# Reshaping an antibody against nitrogen regulatory protein P-II

The surface this antibody covers on nitrogen regulatory protein P-II is built mostly from helices. Glutamates line one stretch, with a lysine and an arginine among them, while asparagines, tyrosines and a few aliphatic side chains lie alongside.

Target sequence: MELKNAKLVVIITEAAIESNIISLIKSMGIKGYTIYHGVTGEGDRGVRFGSGGLGGFGENVRIETVISSEEKAEKVMREVCEQYLNNYAGIVYATDVRVIRIEKFSKK

Starting antibody Fv, heavy and light chains: VH: EVQLQESGTELVKPGASVKISCKASGYTFTKHSMHWVKQRPEQGLEWIGYISPYVDFSKYNEKFKVKATLTADQSSSTAYMQLNSLTSEDSAVYFCKRLLNKEDGMDYWGQGTTLTVSS VL: DIELTQSPSSLSASLGGKVTITCKASQDLLRLLGWYQHKPGKGPRLLIHYISNLAPGIPSRFRGSGSGRDYSFSISNLEGGDIATYYCLQELQGWTFGGGTKLEIK

Backbone model:
Amino acid sequence: MELKNAKLVVIITEAAIESNIISLIKSMGIKGYTIYHGVTGEGDRGVRFGSGGLGGFGENVRIETVISSEEKAEKVMREVCEQYLNNYAGIVYATDVRVIRIEKFSKK
Amino acid sequence: EVQLQESGTELVKPGASVKISCKASGYTFTKHSMHWVKQRPEQGLEWIGYISPYVDFSKYNEKFKVKATLTADQSSSTAYMQLNSLTSEDSAVYFCKRLLNKEDGMDYWGQGTTLTVSS
Amino acid sequence: DIELTQSPSSLSASLGGKVTITCKASQDLLRLLGWYQHKPGKGPRLLIHYISNLAPGIPSRFRGSGSGRDYSFSISNLEGGDIATYYCLQELQGWTFGGGTKLEIK
């Protein structure tokens, strides 16, 4: 067993677009993700109603995926932001992690 | 000022392929997705798909997934759409369109490329 | 796929009058519904985005409203320059255009 460097990509956004985010990242080849429901928080978009909606869109979701390629992690983050986060409240960020690499997890 | 300049009118025969270009200027080409739209007088507007030039990722309307191939050249700030195995159903005006976003607020379309497929 | 049913397919109205066009979606569009004007020989022109927000340079006689699956678009004080085909567009999951509404002014 060996530890491998990877990126944990985190998407926190409105629960209403969960399925749209999942559909997008799956179309980019992401196969594994974890979704946390019941997530709450406040940020610029959640407090400011620039998209015409009332404040408190209710629940947020947190979507996590571990991506071994830094290039692919950046592509996923940029595409999610481009397609959805201009219109919906949320953030995308990544952190460095180490993972014990499982063969099915490393496939492109 | 933002401009999307498409390639000119095309007259082609059935079974051929064509590659339509959309040259962007006045903005950072890689920061915005480029969409393609088909317009036929009696059928209205249809979405073909988009390309994200920086990411080199394309997404298609399933109806066009085999017909169309979207590419981009960052160095020339140009998006391309190739249409294959042309038939009379492909005769249309094709528009490129930059993705509208909240920060810009501005809507930008190419002038349209008229494609005529006839024998 | 998200379907949009736009009604009516054509309209005839008088100068200075008002028309209303509707667009019904197969699912909630979560604010991502716009309205476009299309004239022959020209590219489509955005009138309204986010259901009710006027695009830059569009006069307030154009209005949009709606929520969920049901959306309306109206033009007041009709001018000859409003002769066009109008489309709704959803951008939530891919893009879908409505079938269009041809507006004639008599």

All structures and binding effects here are computed predictions, not laboratory measurements. Numbering is sequential along each chain. Antibody residues are marked heavy or light, and unmarked residues belong to the target. Each round is compared with the current lead, initially the starting antibody.

## Round 1: heavy Tyr54His/Val55Asn

Problem: In CDR-H2, heavy Tyr54 hydrogen-bonds to Glu74 and rests against Arg78, while heavy Val55 holds Lys75 through packing and a backbone hydrogen bond. Does heavy Tyr54His/Val55Asn favour or disfavour binding?

Solution: It strongly disfavours predicted binding. No reliable pose emerges. A smaller ring and a polar amide may cover the long arginine and lysine side chains poorly, but neither substitution can be singled out.

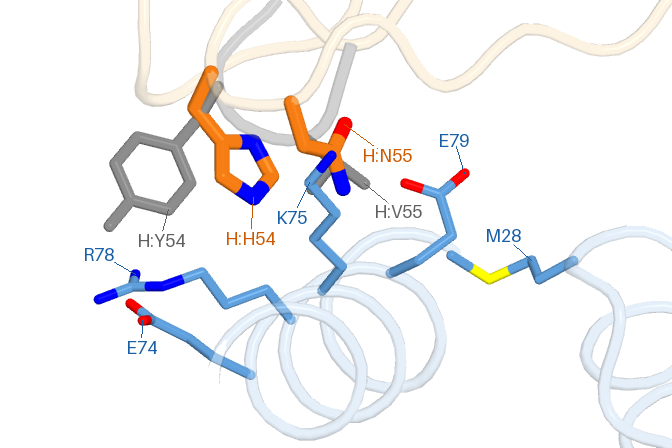
Heavy Tyr54His/Val55Asn overlaid on the earlier pose near Glu74, Lys75 and Arg78, with old side chains gray, new ones orange and target residues blue. The close-ups each come from a single predicted structure, whose polar contacts are dashed; the discussion ignores those that don't recur across predictions.

## Round 2: heavy Tyr50Ser/light Leu92Ile

Problem: Heavy Tyr50 in CDR-H2 hydrogen-bonds to Glu79 and leans on Gln83. Light Leu92 in CDR-L3 touches Asn20 and Tyr88, with a backbone bond to Tyr84. Would these substitutions help or hurt?

Solution: Hurt, and badly, the model predicts. The variant cannot be placed with confidence. Serine may be too short to reach Glu79, though isoleucine's different branching could also matter.

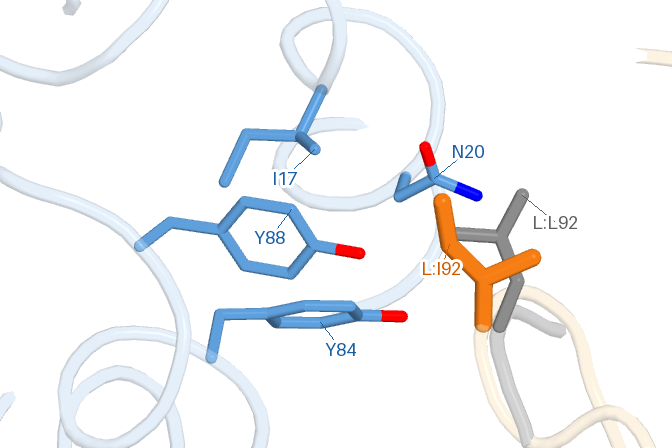
Light Leu92Ile beside Asn20, Tyr84 and Tyr88.

## Round 3: heavy Phe57Trp/light Arg31Lys

Problem: Heavy Phe57 in CDR-H2 sits against Ser27, Met28 and Glu79, and light Arg31 in CDR-L1 grazes Asn87. Is this a gain-of-binding variant?

Solution: No, it is predicted to lose binding. Tryptophan keeps the same partners, lysine brushes Gly52, and light Gln93 gains a hydrogen bond to Ser23. These contacts do not explain the loss.

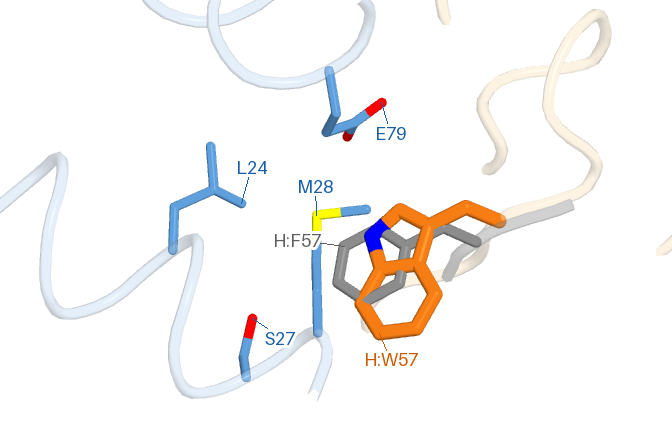
Heavy Phe57Trp beside Ser27, Met28 and Glu79.

## Round 4: heavy Tyr54Asp/light Leu32Glu

Problem: Heavy Tyr54 spans Glu74 and Arg78, while light Leu32 in CDR-L1 lies against Asn87 and Tyr88. How does making both acidic alter recognition?

Solution: Predicted recognition worsens sharply, leaving no dependable pose. A glutamate-rich surface may repel the added negative charge, and aspartate cannot supply a ring's broad packing face.

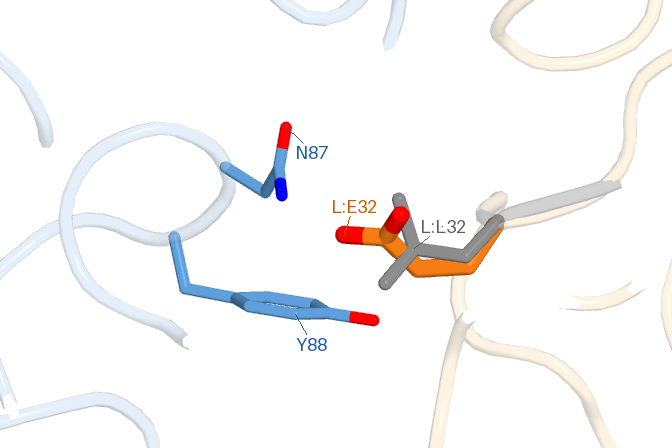
Light Leu32Glu overlaid on the earlier pose near Asn87 and Tyr88.

## Round 5: heavy Lys31Tyr/Lys102Asn

Problem: Heavy Lys31 in CDR-H1 only skims Glu82, and heavy Lys102 in CDR-H3 has no consistent partner. Do these substitutions reduce affinity?

Solution: Yes, they greatly reduce predicted affinity, and the pose becomes uncertain. The sparse original contacts offer no explanation. Removing both positive charges might weaken longer-range attraction to the acidic surface.

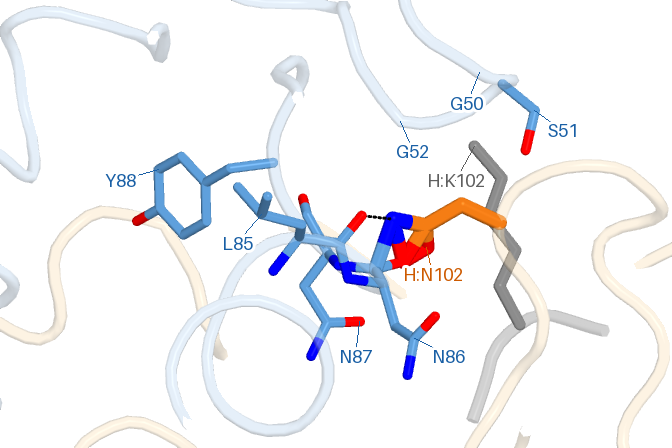
Heavy Lys102Asn near Gly52, Asn86 and Asn87.

## Round 6: heavy Tyr50Asn/Tyr54Trp

Problem: Heavy Tyr50 and heavy Tyr54 hydrogen-bond to Glu79 and Glu74, respectively. Would swapping the current lead for this variant improve our hit?

Solution: No, it is a large predicted setback, with no convincing placement on the target. Asparagine is shorter than tyrosine and tryptophan bulkier, so their hydrogen-bond donors may miss the glutamates.

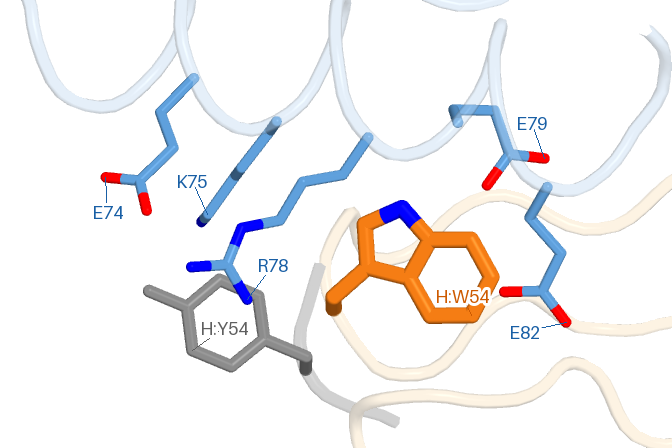
Heavy Tyr54Trp beside Glu74, Arg78 and Glu82.

## Round 7: heavy Ser33Asp/light Arg31Ser

Problem: Heavy Ser33 in CDR-H1 hydrogen-bonds to Glu82 and Gln83, whereas light Arg31 hardly reaches Asn87. Does this pair of substitutions favour or disfavour binding?

Solution: It heavily disfavours binding in the model, which finds no trustworthy pose. Aspartate replaces a hydrogen-bond donor with a negative charge beside Glu82, a plausible cause, although losing the arginine may contribute.

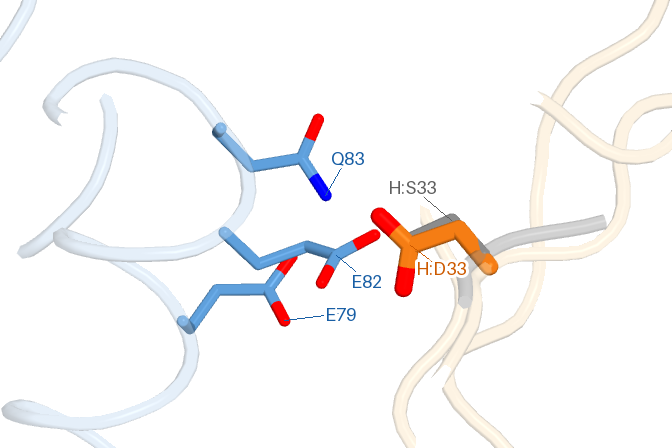
Heavy Ser33Asp overlaid on the earlier pose near Glu79, Glu82 and Gln83.

## Round 8: heavy Val55Thr

Problem: Heavy Val55 rests on Lys75 and makes a backbone bond to it. Would threonine, similar in shape but carrying a hydroxyl, help or hurt?

Solution: Neither, really, by prediction, so the current lead stays. Threonine keeps hold of Lys75 and adds a hydrogen bond to Glu79. Heavy Lys102 picks up packing with Asn86, while heavy Leu99 loses it with Glu82. These shifts may cancel.

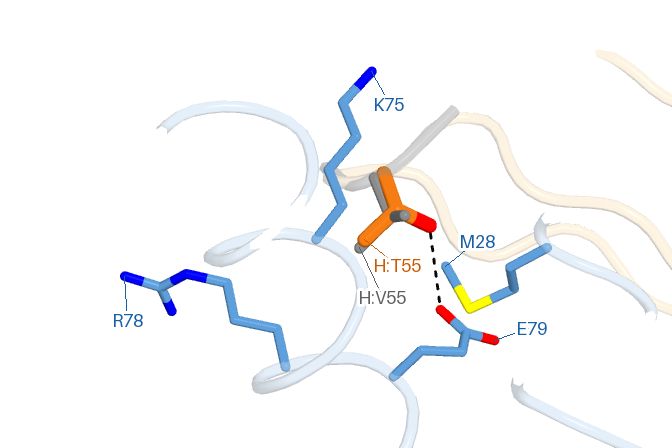
Heavy Val55Thr beside Lys75 and Glu79.

## Round 9: heavy Tyr54Glu/Phe57Tyr

Problem: Heavy Tyr54 covers Glu74 and Arg78, and heavy Phe57 covers Ser27, Met28 and Glu79. Should this count as a gain-of-binding variant?

Solution: No, computed binding falls steeply, and the new contacts cannot be assigned reliably. Glutamate may be repelled by Glu74, and the added hydroxyl may fit poorly near Met28.

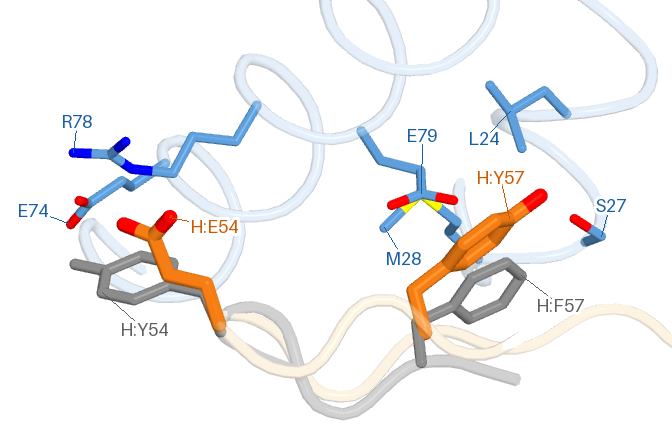
Heavy Tyr54Glu/Phe57Tyr overlaid on the earlier pose near Met28, Glu74, Arg78 and Glu79.

## Round 10: heavy Phe57Tyr/light Leu32Gln

Problem: Heavy Phe57 offers a nonpolar face to the Met28 patch, as light Leu32 does to Asn87 and Tyr88. How do more polar replacements alter recognition?

Solution: Modelled recognition becomes far worse, with no settled pose. Burying a hydroxyl or amide without a partner is costly, which could apply at either site.

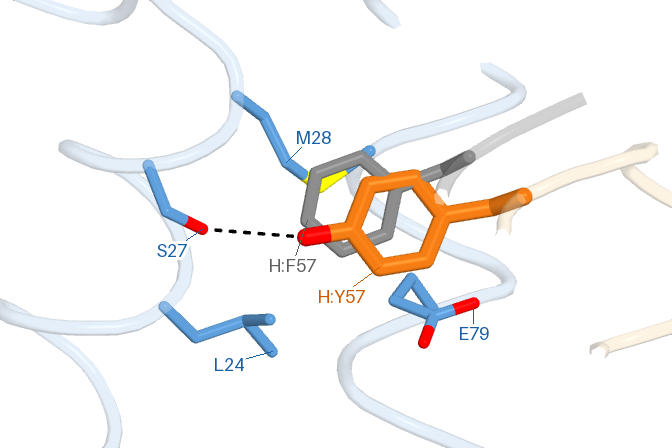
Heavy Phe57Tyr beside Leu24, Ser27, Met28 and Glu79.

## Round 11: light Leu32Gly

Problem: Light Leu32 presses against Asn87 and Tyr88. Does light Leu32Gly, which removes the side chain, reduce affinity?

Solution: No, it raises predicted affinity, and the variant becomes the current lead. Glycine only brushes Tyr88, but heavy Lys102 gains a hydrogen bond to the Asn86 backbone. Extra room or flexibility may let the neighbouring loops settle better on the target.

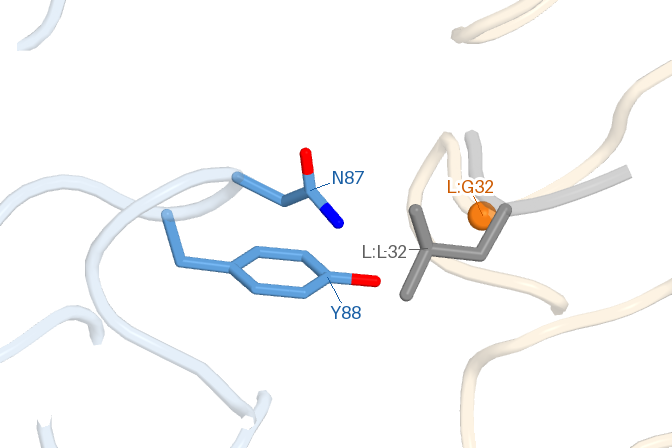
Light Leu32Gly beside Asn87 and Tyr88.

## Round 12: heavy Lys102Arg/light Leu30Val

Problem: Heavy Lys102 now touches Asn86 and bonds to its backbone. Light Leu30 in CDR-L1 meets Ala16 and makes a backbone bond to Tyr88. Would adopting this variant improve our hit?

Solution: Yes, it is a predicted improvement, and both substitutions carry forward. Arginine lies along Asn86 and Asn87 and hydrogen-bonds to both backbones, despite approaching the like-charged Arg45. Valine keeps leucine's contacts and adds packing with Ile17 and Tyr88. Arginine's broader array of donors, valine's compact fit, or both could be responsible.

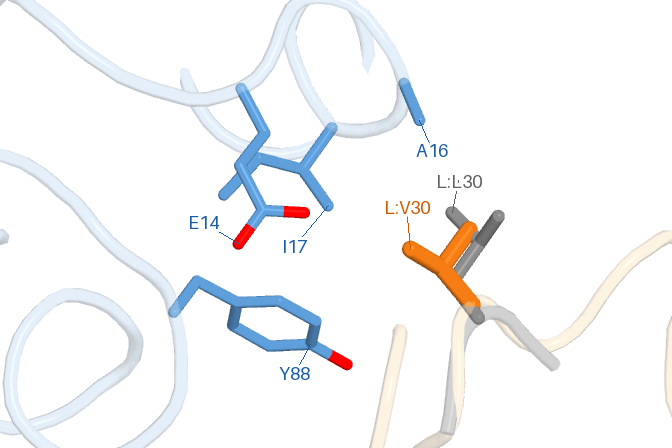
Light Leu30Val beside Ala16, Ile17 and Tyr88.

## Round 13: heavy Val55Thr

Problem: Heavy Val55 still rests on Lys75. Would threonine help or hurt in this changed background?

Solution: Neither, according to the model, and valine stays. Threonine makes a backbone bond to Lys75 and a hydrogen bond to Glu79, while heavy Phe57 reaches Leu24. The new bonds may merely repay the cost of displacing water.

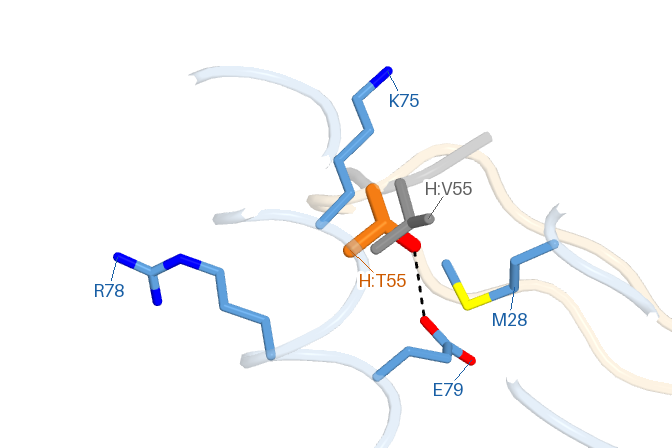
Heavy Val55Thr among Met28, Lys75, Arg78 and Glu79.

## Round 14: heavy His32Tyr

Problem: Heavy His32 in CDR-H1 makes only glancing contact with Glu82. Is heavy His32Tyr a gain-of-binding variant?

Solution: No, the predicted effect is neutral, and it is not kept. Tyrosine is just as marginal against Glu82, suggesting that neither ring contributes much directly.

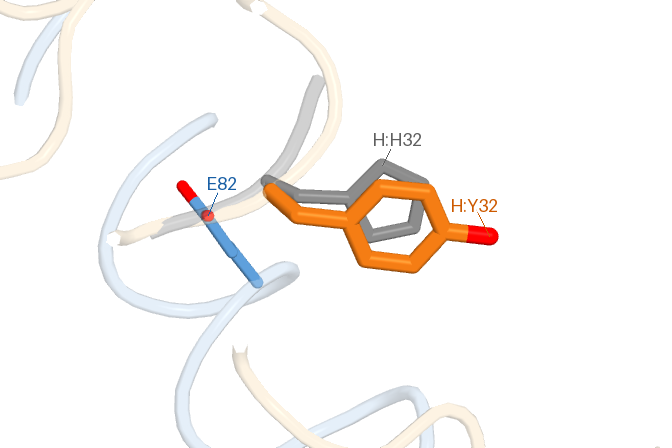
Heavy His32Tyr near Glu82.

## Round 15: heavy Lys31Ser/Leu99Lys

Problem: Heavy Lys31 grazes Glu82, and heavy Leu99 in CDR-H3 sits against it. Do these substitutions reduce affinity?

Solution: No, they raise computed affinity, and both join the current lead. Serine remains peripheral. The new lysine hydrogen-bonds to the Glu82 backbone and lies against Glu82 and Gln83, while light Tyr50 loses its packing with Asn87. Moving a positive charge closer to the acidic helix plausibly helps, though neither substitution is tested alone.

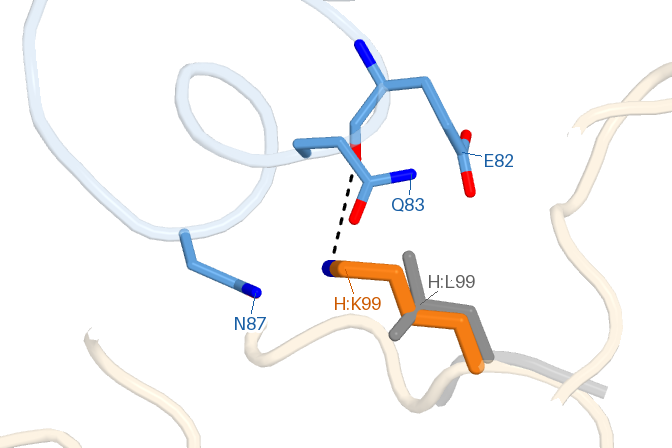
Heavy Leu99Lys beside Glu82, Gln83 and Asn87.

## Round 16: light Tyr50Arg

Problem: Light Tyr50 in CDR-L2 hydrogen-bonds to the Asn87 backbone. How does light Tyr50Arg alter recognition?

Solution: Predicted recognition is essentially unchanged, so tyrosine stays. Arginine makes the same bond, and heavy Arg102 picks up packing with Asn86. Either long donor seems able to serve here.

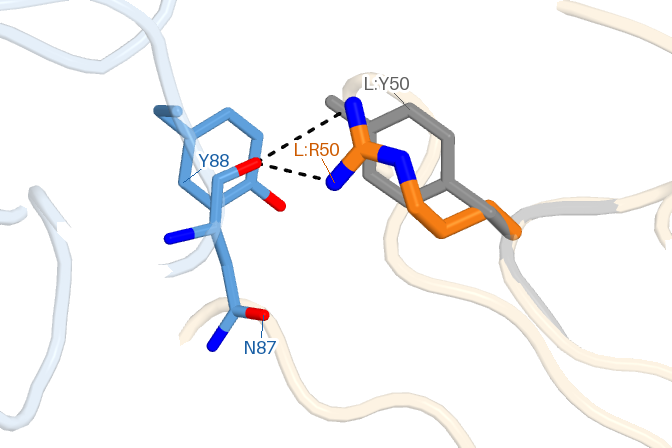
Light Tyr50Arg beside Asn87 and Tyr88.

## What this target wants from a binder

The best design, from round 15, carries heavy Lys31Ser/Leu99Lys/Lys102Arg and light Leu30Val/Leu32Gly. It is predicted to bind far better than the starting antibody, with a confidently modelled interface.

Final sequence: VH: EVQLQESGTELVKPGASVKISCKASGYTFTSHSMHWVKQRPEQGLEWIGYISPYVDFSKYNEKFKVKATLTADQSSSTAYMQLNSLTSEDSAVYFCKRKLNREDGMDYWGQGTTLTVSS VL: DIELTQSPSSLSASLGGKVTITCKASQDLVRGLGWYQHKPGKGPRLLIHYISNLAPGIPSRFRGSGSGRDYSFSISNLEGGDIATYYCLQELQGWTFGGGTKLEIK

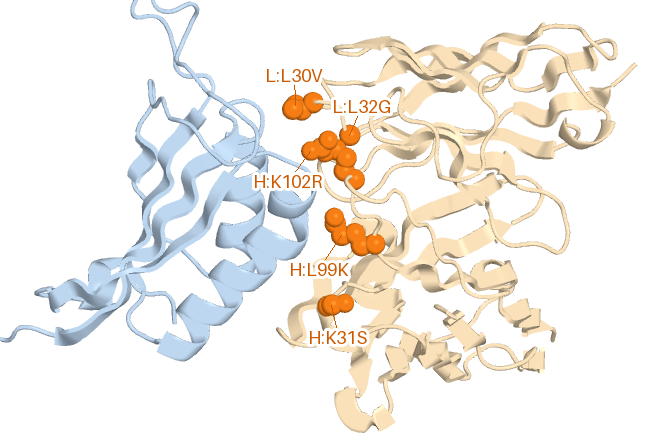
The whole final complex, with the target pale blue, the binder pale orange and side chains that differ from the start shown as orange spheres.

Along the acidic helix, the predictions favour hydrogen-bond donors: heavy Tyr50 and heavy Ser52 for Glu79, and heavy Ser33 and heavy Lys99 around Glu82 and Gln83. Aromatic rings flank them, with heavy Tyr54 on Arg78 and heavy Phe57 on the Met28 patch. Heavy position 55 accepts valine or threonine.

Around Asn87 and Tyr88, they favour glycine at light 32, compact valine at light 30, and long donors at heavy 102 and light 50. Light Leu92 and light Gln93 engage Asn20, while salt bridges link heavy Glu103 to Arg45 and light Arg31 to Glu14.

The predictions argue against acidic residues at heavy 33, heavy 54 or light 32, and against replacing heavy Tyr50, heavy Tyr54 or heavy Phe57. Those warnings all come from paired substitutions, so the share of each position remains uncertain.